Engineer: The target is a lysozyme inhibitor LprI-like N-terminal domain-containing protein from Erythrobacteraceae: MKASDGITSEMRACLHAEYNRLDRELNATYRSVMKQLRSKELRSRLVNSQRAWIWRRDYDCQLKAENSGFRGGTAADIIQDDCLVTSVRKRIEWLRKVPANPGYLTKV

The starting nanobody, numbered sequentially along its chain, is: QVQLQESGGGLVQPGGSLRLSCAASGSIVSDYVMGWYRQPPGKQREWVATILVSGITNYADSVKGRFAISRDNAKNTVYLQMNDLKPEDTAVYYCNAEKDSENSWGQGTQVTVSS

A model of the two together, with the target as the first chain:
């Protein structure tokens, strides 16, 4: 038995379900925060921040899968999906703080 | 590199319970895919349980419903709760941490289930 034997295709179904749930929550949270921002400038910055985050998330999670000890196949795909789930959770938490902390959008 | 130290093993009667701990230092356990493995006497090491960074878990068929892996980030520790223990659960139990190319193992803790 190797460490990779503990990462199975059954985990992938669970991760996909969780990702879909979190993606819906992310979109709802994003819309809610957009409505709470009073400034056209802040709303434009949030649009740009979200687009940049999506690109960075996808890039970083693909790189994590490529750098794993499970190169190729189902285990590497699971590491990528696990990274996506974790990243979306963190982004939702950050977005919820934005209305009370608009300086998050004005930092360079 | 993360350093791992298992504890909580011992002698227990069939039907009993034990909780194994895997204390980590040098890195944060929540960044790792964490696992428990066991080596029964005279047999090869076998996979027992895994917890992913996201918290998704999986178990070997032989332990499903009896064992539970969990993570306490505040204590930087991973646990294996073992219930309804059977003689075939007798083994040295090892904690494993994987991140990128890093693959770290503890030294193991003995669990013996005997009347």
């Amino acid at each position: 038995m190797k460490a990779s034997d503990g990462i199975t295709s059954e985990m992938r179904a669970c991760l996909h379900a969780e990702y879909n749930r979190l993606d819906r929550e992310l979109n709802a949270t994003y819309r809610s925060v957009m409505k709470q921002l009073r400034s056209k400038e802040l709303r434009s910055r949030l649009v740009n921040s979200q687009r940049a985050w999506i690109w960075r998330r996808d890039y970083d999670c693909q790189l994590k899968a490529e750098n794993s000890g499970f190169r190729g196949g189902t285990a590497a795909d699971i590491i990528q999906d696990d990274c996506l789930v974790t990243s979306v959770r963190k982004r939702i938490e950050w977005l919820r703080k934005v209305p009370a902390n608009p300086g998050y959008l004005t930092k360079v | 590199q993360v350093q791992l130290q298992e504890s909580g093993g011992g002698l227990v009667q069939p039907g009993g319970s034990l909780r194994l701990s895997c204390a980590a230092s040098g890195s944060i356990v929540s960044d790792y895919v964490m696992g428990w493995y066991r080596q029964p006497p005279g047999k090869q090491r076998e996979w027992v349980a895994t917890i992913l960074v996201s918290g998704i878990t999986n178990y070997a068929d032989s332990v499903k419903g009896r064992f539970a892996i969990s993570r306490d980030n505040a204590k930087n520790t991973v646990y294996l709760q073992m219930n309804d223990l059977k003689p075939e659960d007798t083994a040295v139990y090892y904690c494993n941490a994987e991140k990128d190319s890093e693959n770290s193992w503890g030294q193991g803790t003995q669990v013996t289930v005997s009347s």

Analyst: All the structures and binding effects we discuss are computed predictions, not measurements.

Engineer: True or false: S54R makes the nanobody a weaker binder.

Analyst: True, it is predicted to bind more weakly. The binder's S54, in CDR2, hydrogen-bonds to target D82 through its side chain and to D82 and R89 through its backbone, while resting against V85. With arginine, no reliable binding pose emerges. The long side chain probably cannot fit where the small hydroxyl sits.

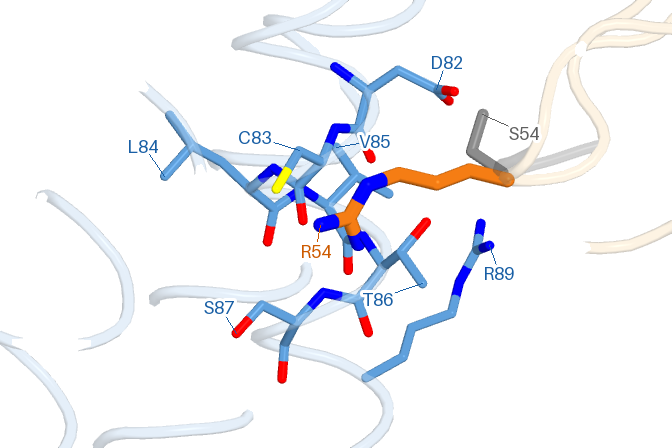
S54R is overlaid on the earlier pose near target D82, V85 and R89, with the old side chain gray, the new one orange and target residues blue. These views use one predicted model apiece and draw its polar contacts as dashes; a bond that most other predictions lack is treated as absent in the text.

Engineer: Is S54P an upgrade?

Analyst: No, a predicted downgrade, and the complex cannot be placed with confidence. Proline has neither serine's hydroxyl nor a backbone NH, so it likely gives up both ways of donating a hydrogen bond to target D82.

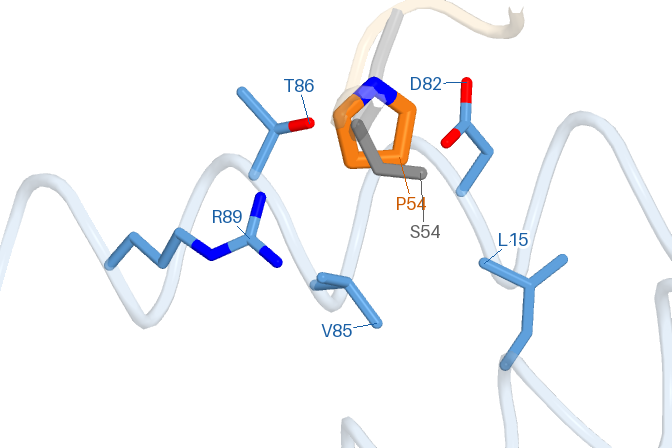
S54P is overlaid on the earlier pose beside target D82, V85 and R89.

Engineer: Does S54H compromise binding relative to the incumbent, our best design so far?

Analyst: Yes, it compromises predicted binding and leaves the pose uncertain. Histidine can form hydrogen bonds, but its ring is probably too bulky to reach target D82 as serine does while also fitting against V85.

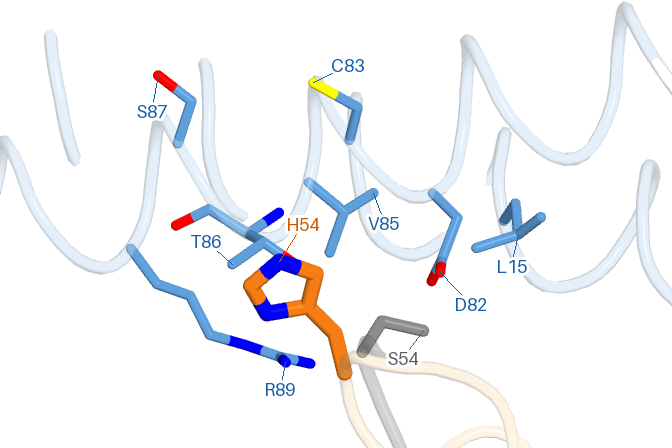
S54H is superimposed on the earlier pose near target L15, D82, V85 and R89.

Engineer: How does V53N compare with the incumbent in affinity?

Analyst: It is expected to fall short. The binder's V53, also in CDR2, hydrogen-bonds to target D82 through its backbone. Asparagine could in principle keep that bond, yet the variant has no dependable pose, so the contacts leave the loss unexplained.

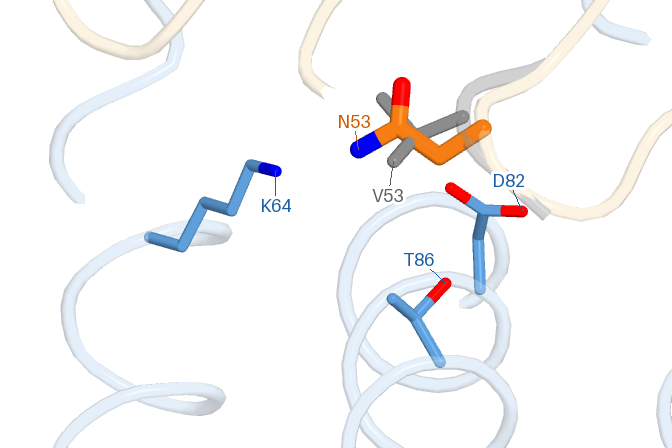
V53N is shown with target K64, D82 and T86.

Engineer: True or false: I56S weakens binding.

Analyst: True, modelled binding weakens. In the incumbent, I56 of CDR2 lies against C14 and L15 on a target helix, whereas the serine variant finds no convincing placement. A small polar side chain presumably cannot cover that hydrophobic patch as isoleucine does.

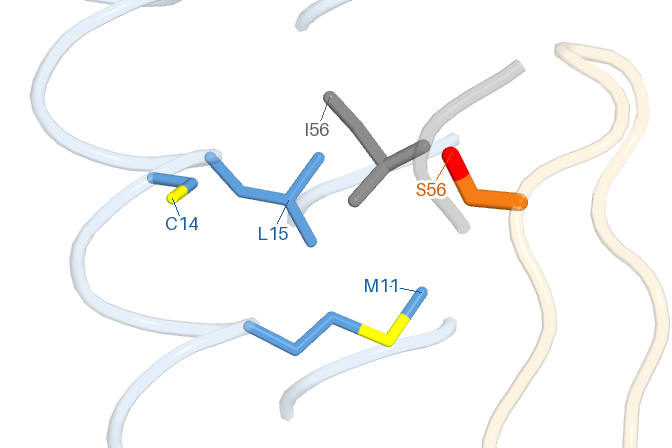
I56S appears beside target M11, C14 and L15.

Engineer: Is V53W an upgrade?

Analyst: No, it is computed to be a downgrade. The pose is too uncertain to tell whether the backbone bond to target D82 survives. The large indole may crowd the loop away from the target.

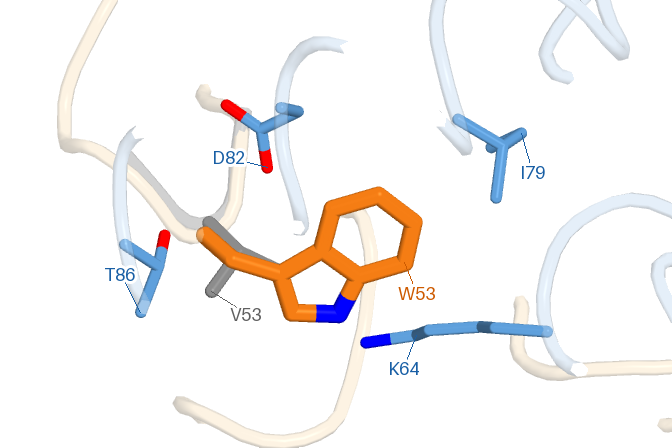
V53W is drawn with target K64, I79, D82 and T86.

Engineer: Does L52Y compromise binding?

Analyst: Yes, according to the prediction. The binder's L52, in CDR2, nestles against target M11 and D82, touching two helical stretches at once. Tyrosine yields no trustworthy pose, perhaps because its long, rigid ring fits that space less well than leucine.

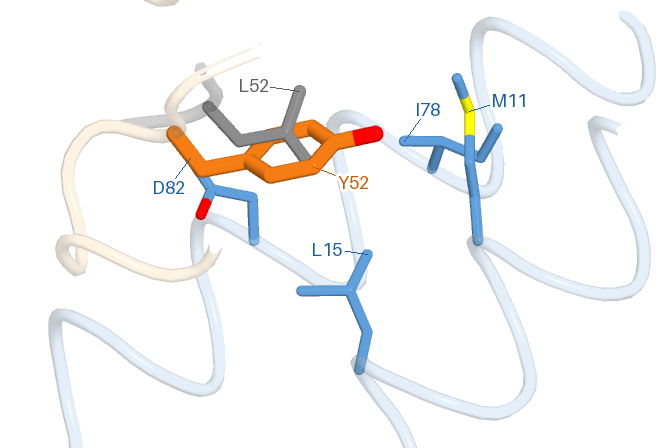
L52Y is shown among target M11, L15, I78 and D82.

Engineer: How does the affinity of S101N compare with the incumbent's?

Analyst: The two match closely in predicted affinity. Either residue at this CDR3 position only grazes target N67, so there is probably little to gain or lose. Elsewhere, binder R45 picks up a contact with target M1, without evident benefit. The starting design remains the incumbent.

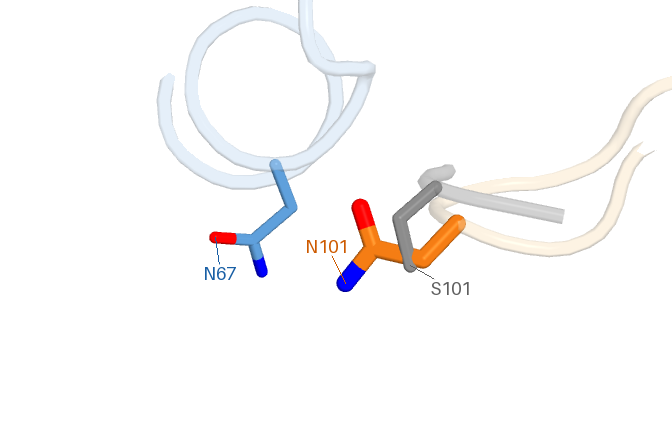
S101N appears next to target N67.

Engineer: True or false: V53S makes the nanobody a weaker binder.

Analyst: False; its computed binding barely shifts. Serine keeps the backbone bond to target D82, suggesting that a small side chain can stand in for valine. Elsewhere, binder V33 gains contact with target A3, and binder Y37 hydrogen-bonds to target D5. Binder T50 trades its contact with target M11 for a hydrogen bond to the backbone of A3. These changes bring no clear advantage, and the mutation is not kept.

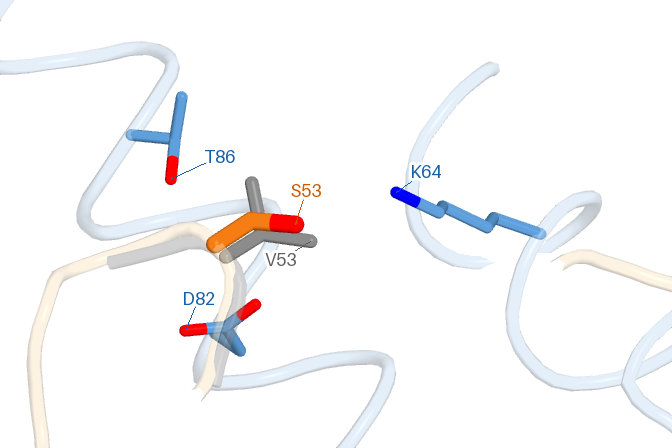
V53S is drawn beside target K64, D82 and T86.

Engineer: Is S54I an upgrade?

Analyst: No, a modelled downgrade, with no reliable pose. Isoleucine might seem a good neighbor for target V85, but it adds branched bulk and removes the hydroxyl that bonds to D82. A nonpolar group is likely a poor partner for that carboxylate.

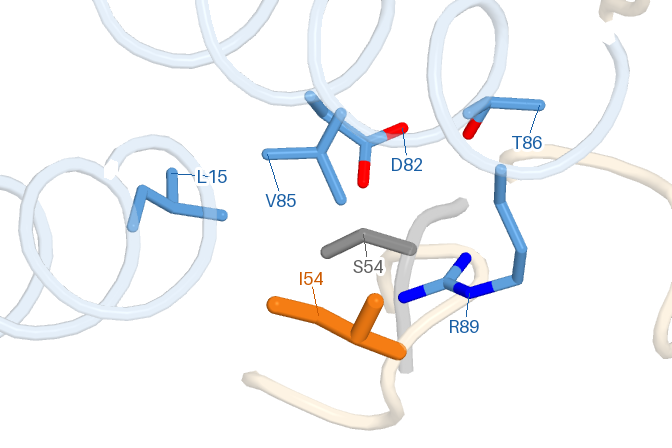
S54I is shown with target L15, D82, V85 and R89.

Engineer: Does L52F compromise binding relative to the incumbent?

Analyst: Yes, predicted binding suffers, and no credible arrangement replaces leucine's packing against target M11 and D82. Phenylalanine lacks tyrosine's hydroxyl and still loses, which points to the aromatic ring's size or shape as the shared problem.

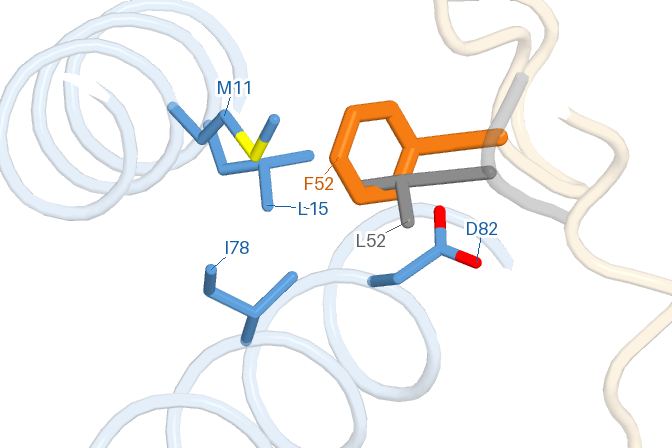
L52F appears among target M11, L15, I78 and D82.

Engineer: I would like to know how S54N compares with the incumbent in affinity.

Analyst: It falls short in the prediction, and its pose is unresolved. Even a modestly larger polar residue does not replace serine beside target D82, V85 and R89. Taken with arginine, proline, histidine and isoleucine, this suggests the site depends on both serine's small size and its hydrogen-bonding geometry.

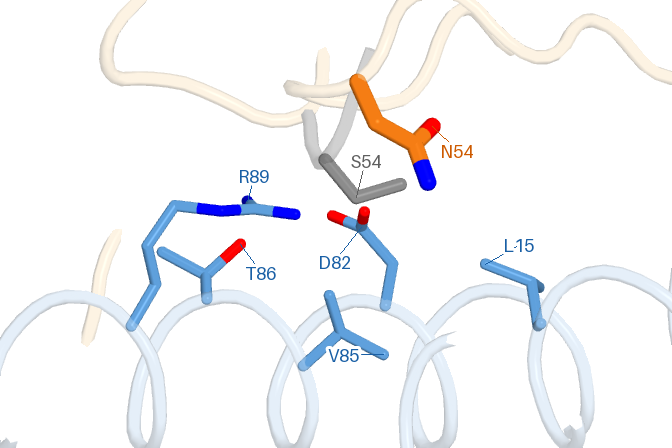
S54N is drawn near target D82, V85, T86 and R89.

Engineer: True or false: N58S weakens binding.

Analyst: False, the nanobody is predicted to become a stronger binder. Like asparagine, serine at this CDR2 position hydrogen-bonds to target T8 and touches M11. The new contact comes from nearby binder I56, which now also reaches M11. The shorter side chain may let CDR2 settle more snugly around the methionine. N58S is carried forward as the new incumbent.

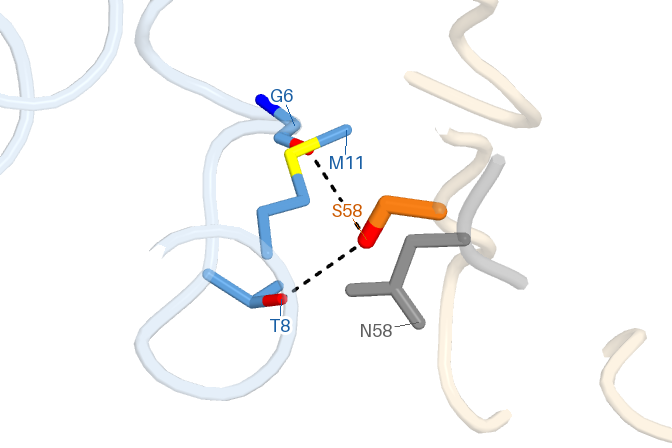
N58S is shown with target G6, T8 and M11.

Engineer: Is adding V53P an upgrade?

Analyst: No, more of a sidegrade in modelled binding. Proline cannot donate valine's backbone hydrogen bond to target D82 and leans against that residue instead. Binder S58 also loses its bond to target T8. The compact ring's packing or rigidity may offset those losses. The incumbent keeps V53.

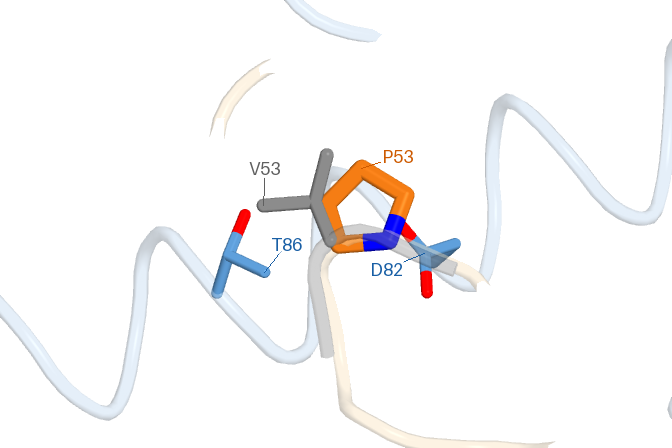
V53P appears beside target D82 and T86.

Engineer: Does E98R compromise binding relative to the N58S incumbent?

Analyst: No, it is a predicted improvement. In that incumbent, E98 of CDR3 touches target K2 and hydrogen-bonds to the backbone of A3. Arginine instead lies against target F70, in a loop. Meanwhile, the binder's framework Y37 loses its contact with target M1 and its hydrogen bonds to the backbones of K2 and A3. Arginine's long chain and flat, cationic tip suit an aromatic ring, so reaching F70 may be worth more than holding the target's N-terminus. E98R joins N58S in the incumbent.

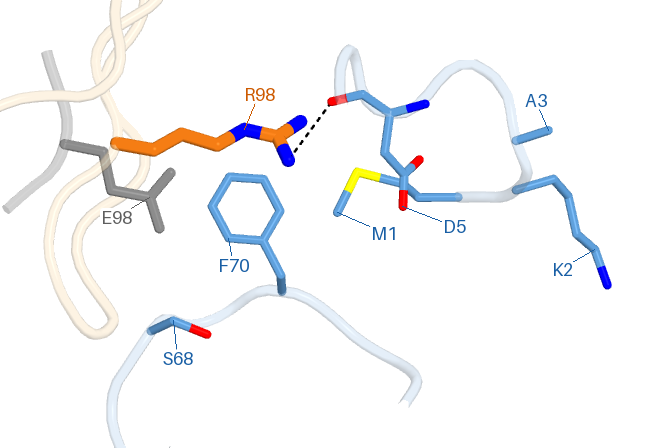
E98R is drawn with target M1, K2, A3 and F70.

Engineer: How does adding K99R compare with that incumbent in affinity?

Analyst: It is expected to match it closely. Lysine and arginine at this CDR3 position both merely brush the target's K64. The swap preserves the positive charge and adds no contact, which probably explains why so little changes. It is not kept.

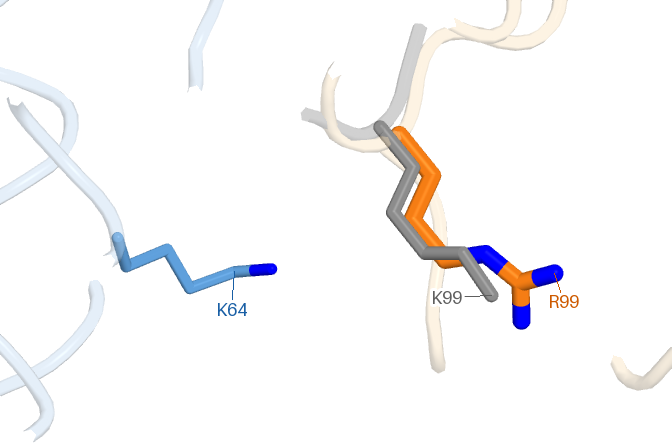
K99R is shown next to target K64.

Engineer: Which design is best overall?

Analyst: N58S/E98R, which is predicted to bind far better than the starting nanobody, with moderate confidence in the modelled interface. Its sequence is: QVQLQESGGGLVQPGGSLRLSCAASGSIVSDYVMGWYRQPPGKQREWVATILVSGITSYADSVKGRFAISRDNAKNTVYLQMNDLKPEDTAVYYCNARKDSENSWGQGTQVTVSS

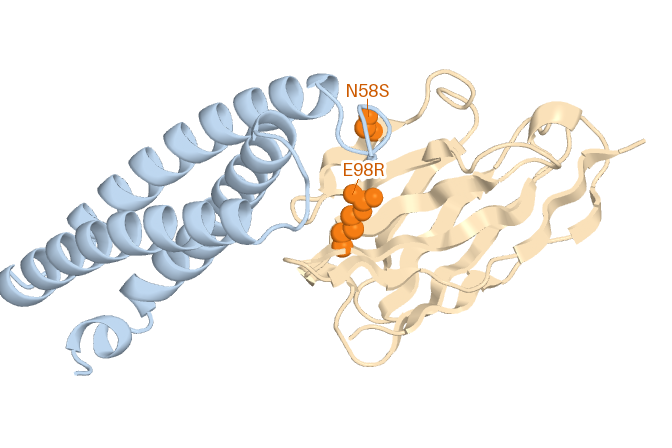
The whole final complex shows the target in pale blue and the binder in pale orange, with the N58S and E98R side chains as orange spheres.

Engineer: What does this target want from a binder?

Analyst: The predictions favor a closely fitted CDR2 spanning the target's hydrophobic M11, C14 and L15 and its charged D82 and R89. On the binder, that means aliphatic side chains at L52 and I56 to cover the hydrophobic patch, and serine at 54 to bond with D82 through its hydroxyl and with D82 and R89 through its backbone. Serine is also preferred over asparagine at 58, where it bonds to target T8 beside M11. Binder position 53 accepts valine, serine or proline.

In CDR3, they favor arginine at 98 against target F70. The final model adds support around this core: binder Y37, W47 and T50 engage the target loop from D5 to T8, binder D100 forms a salt bridge with target K64, and the binder's own framework K64 forms one with target E10. No trial mutates those supporting residues, so their importance is less certain.

The predictions argue against replacing binder S54, putting aromatic rings at 52, placing tryptophan or asparagine at 53, or shrinking I56 to serine. Conservative swaps at 99 and 101, on the fringe of the interface, are expected to offer little.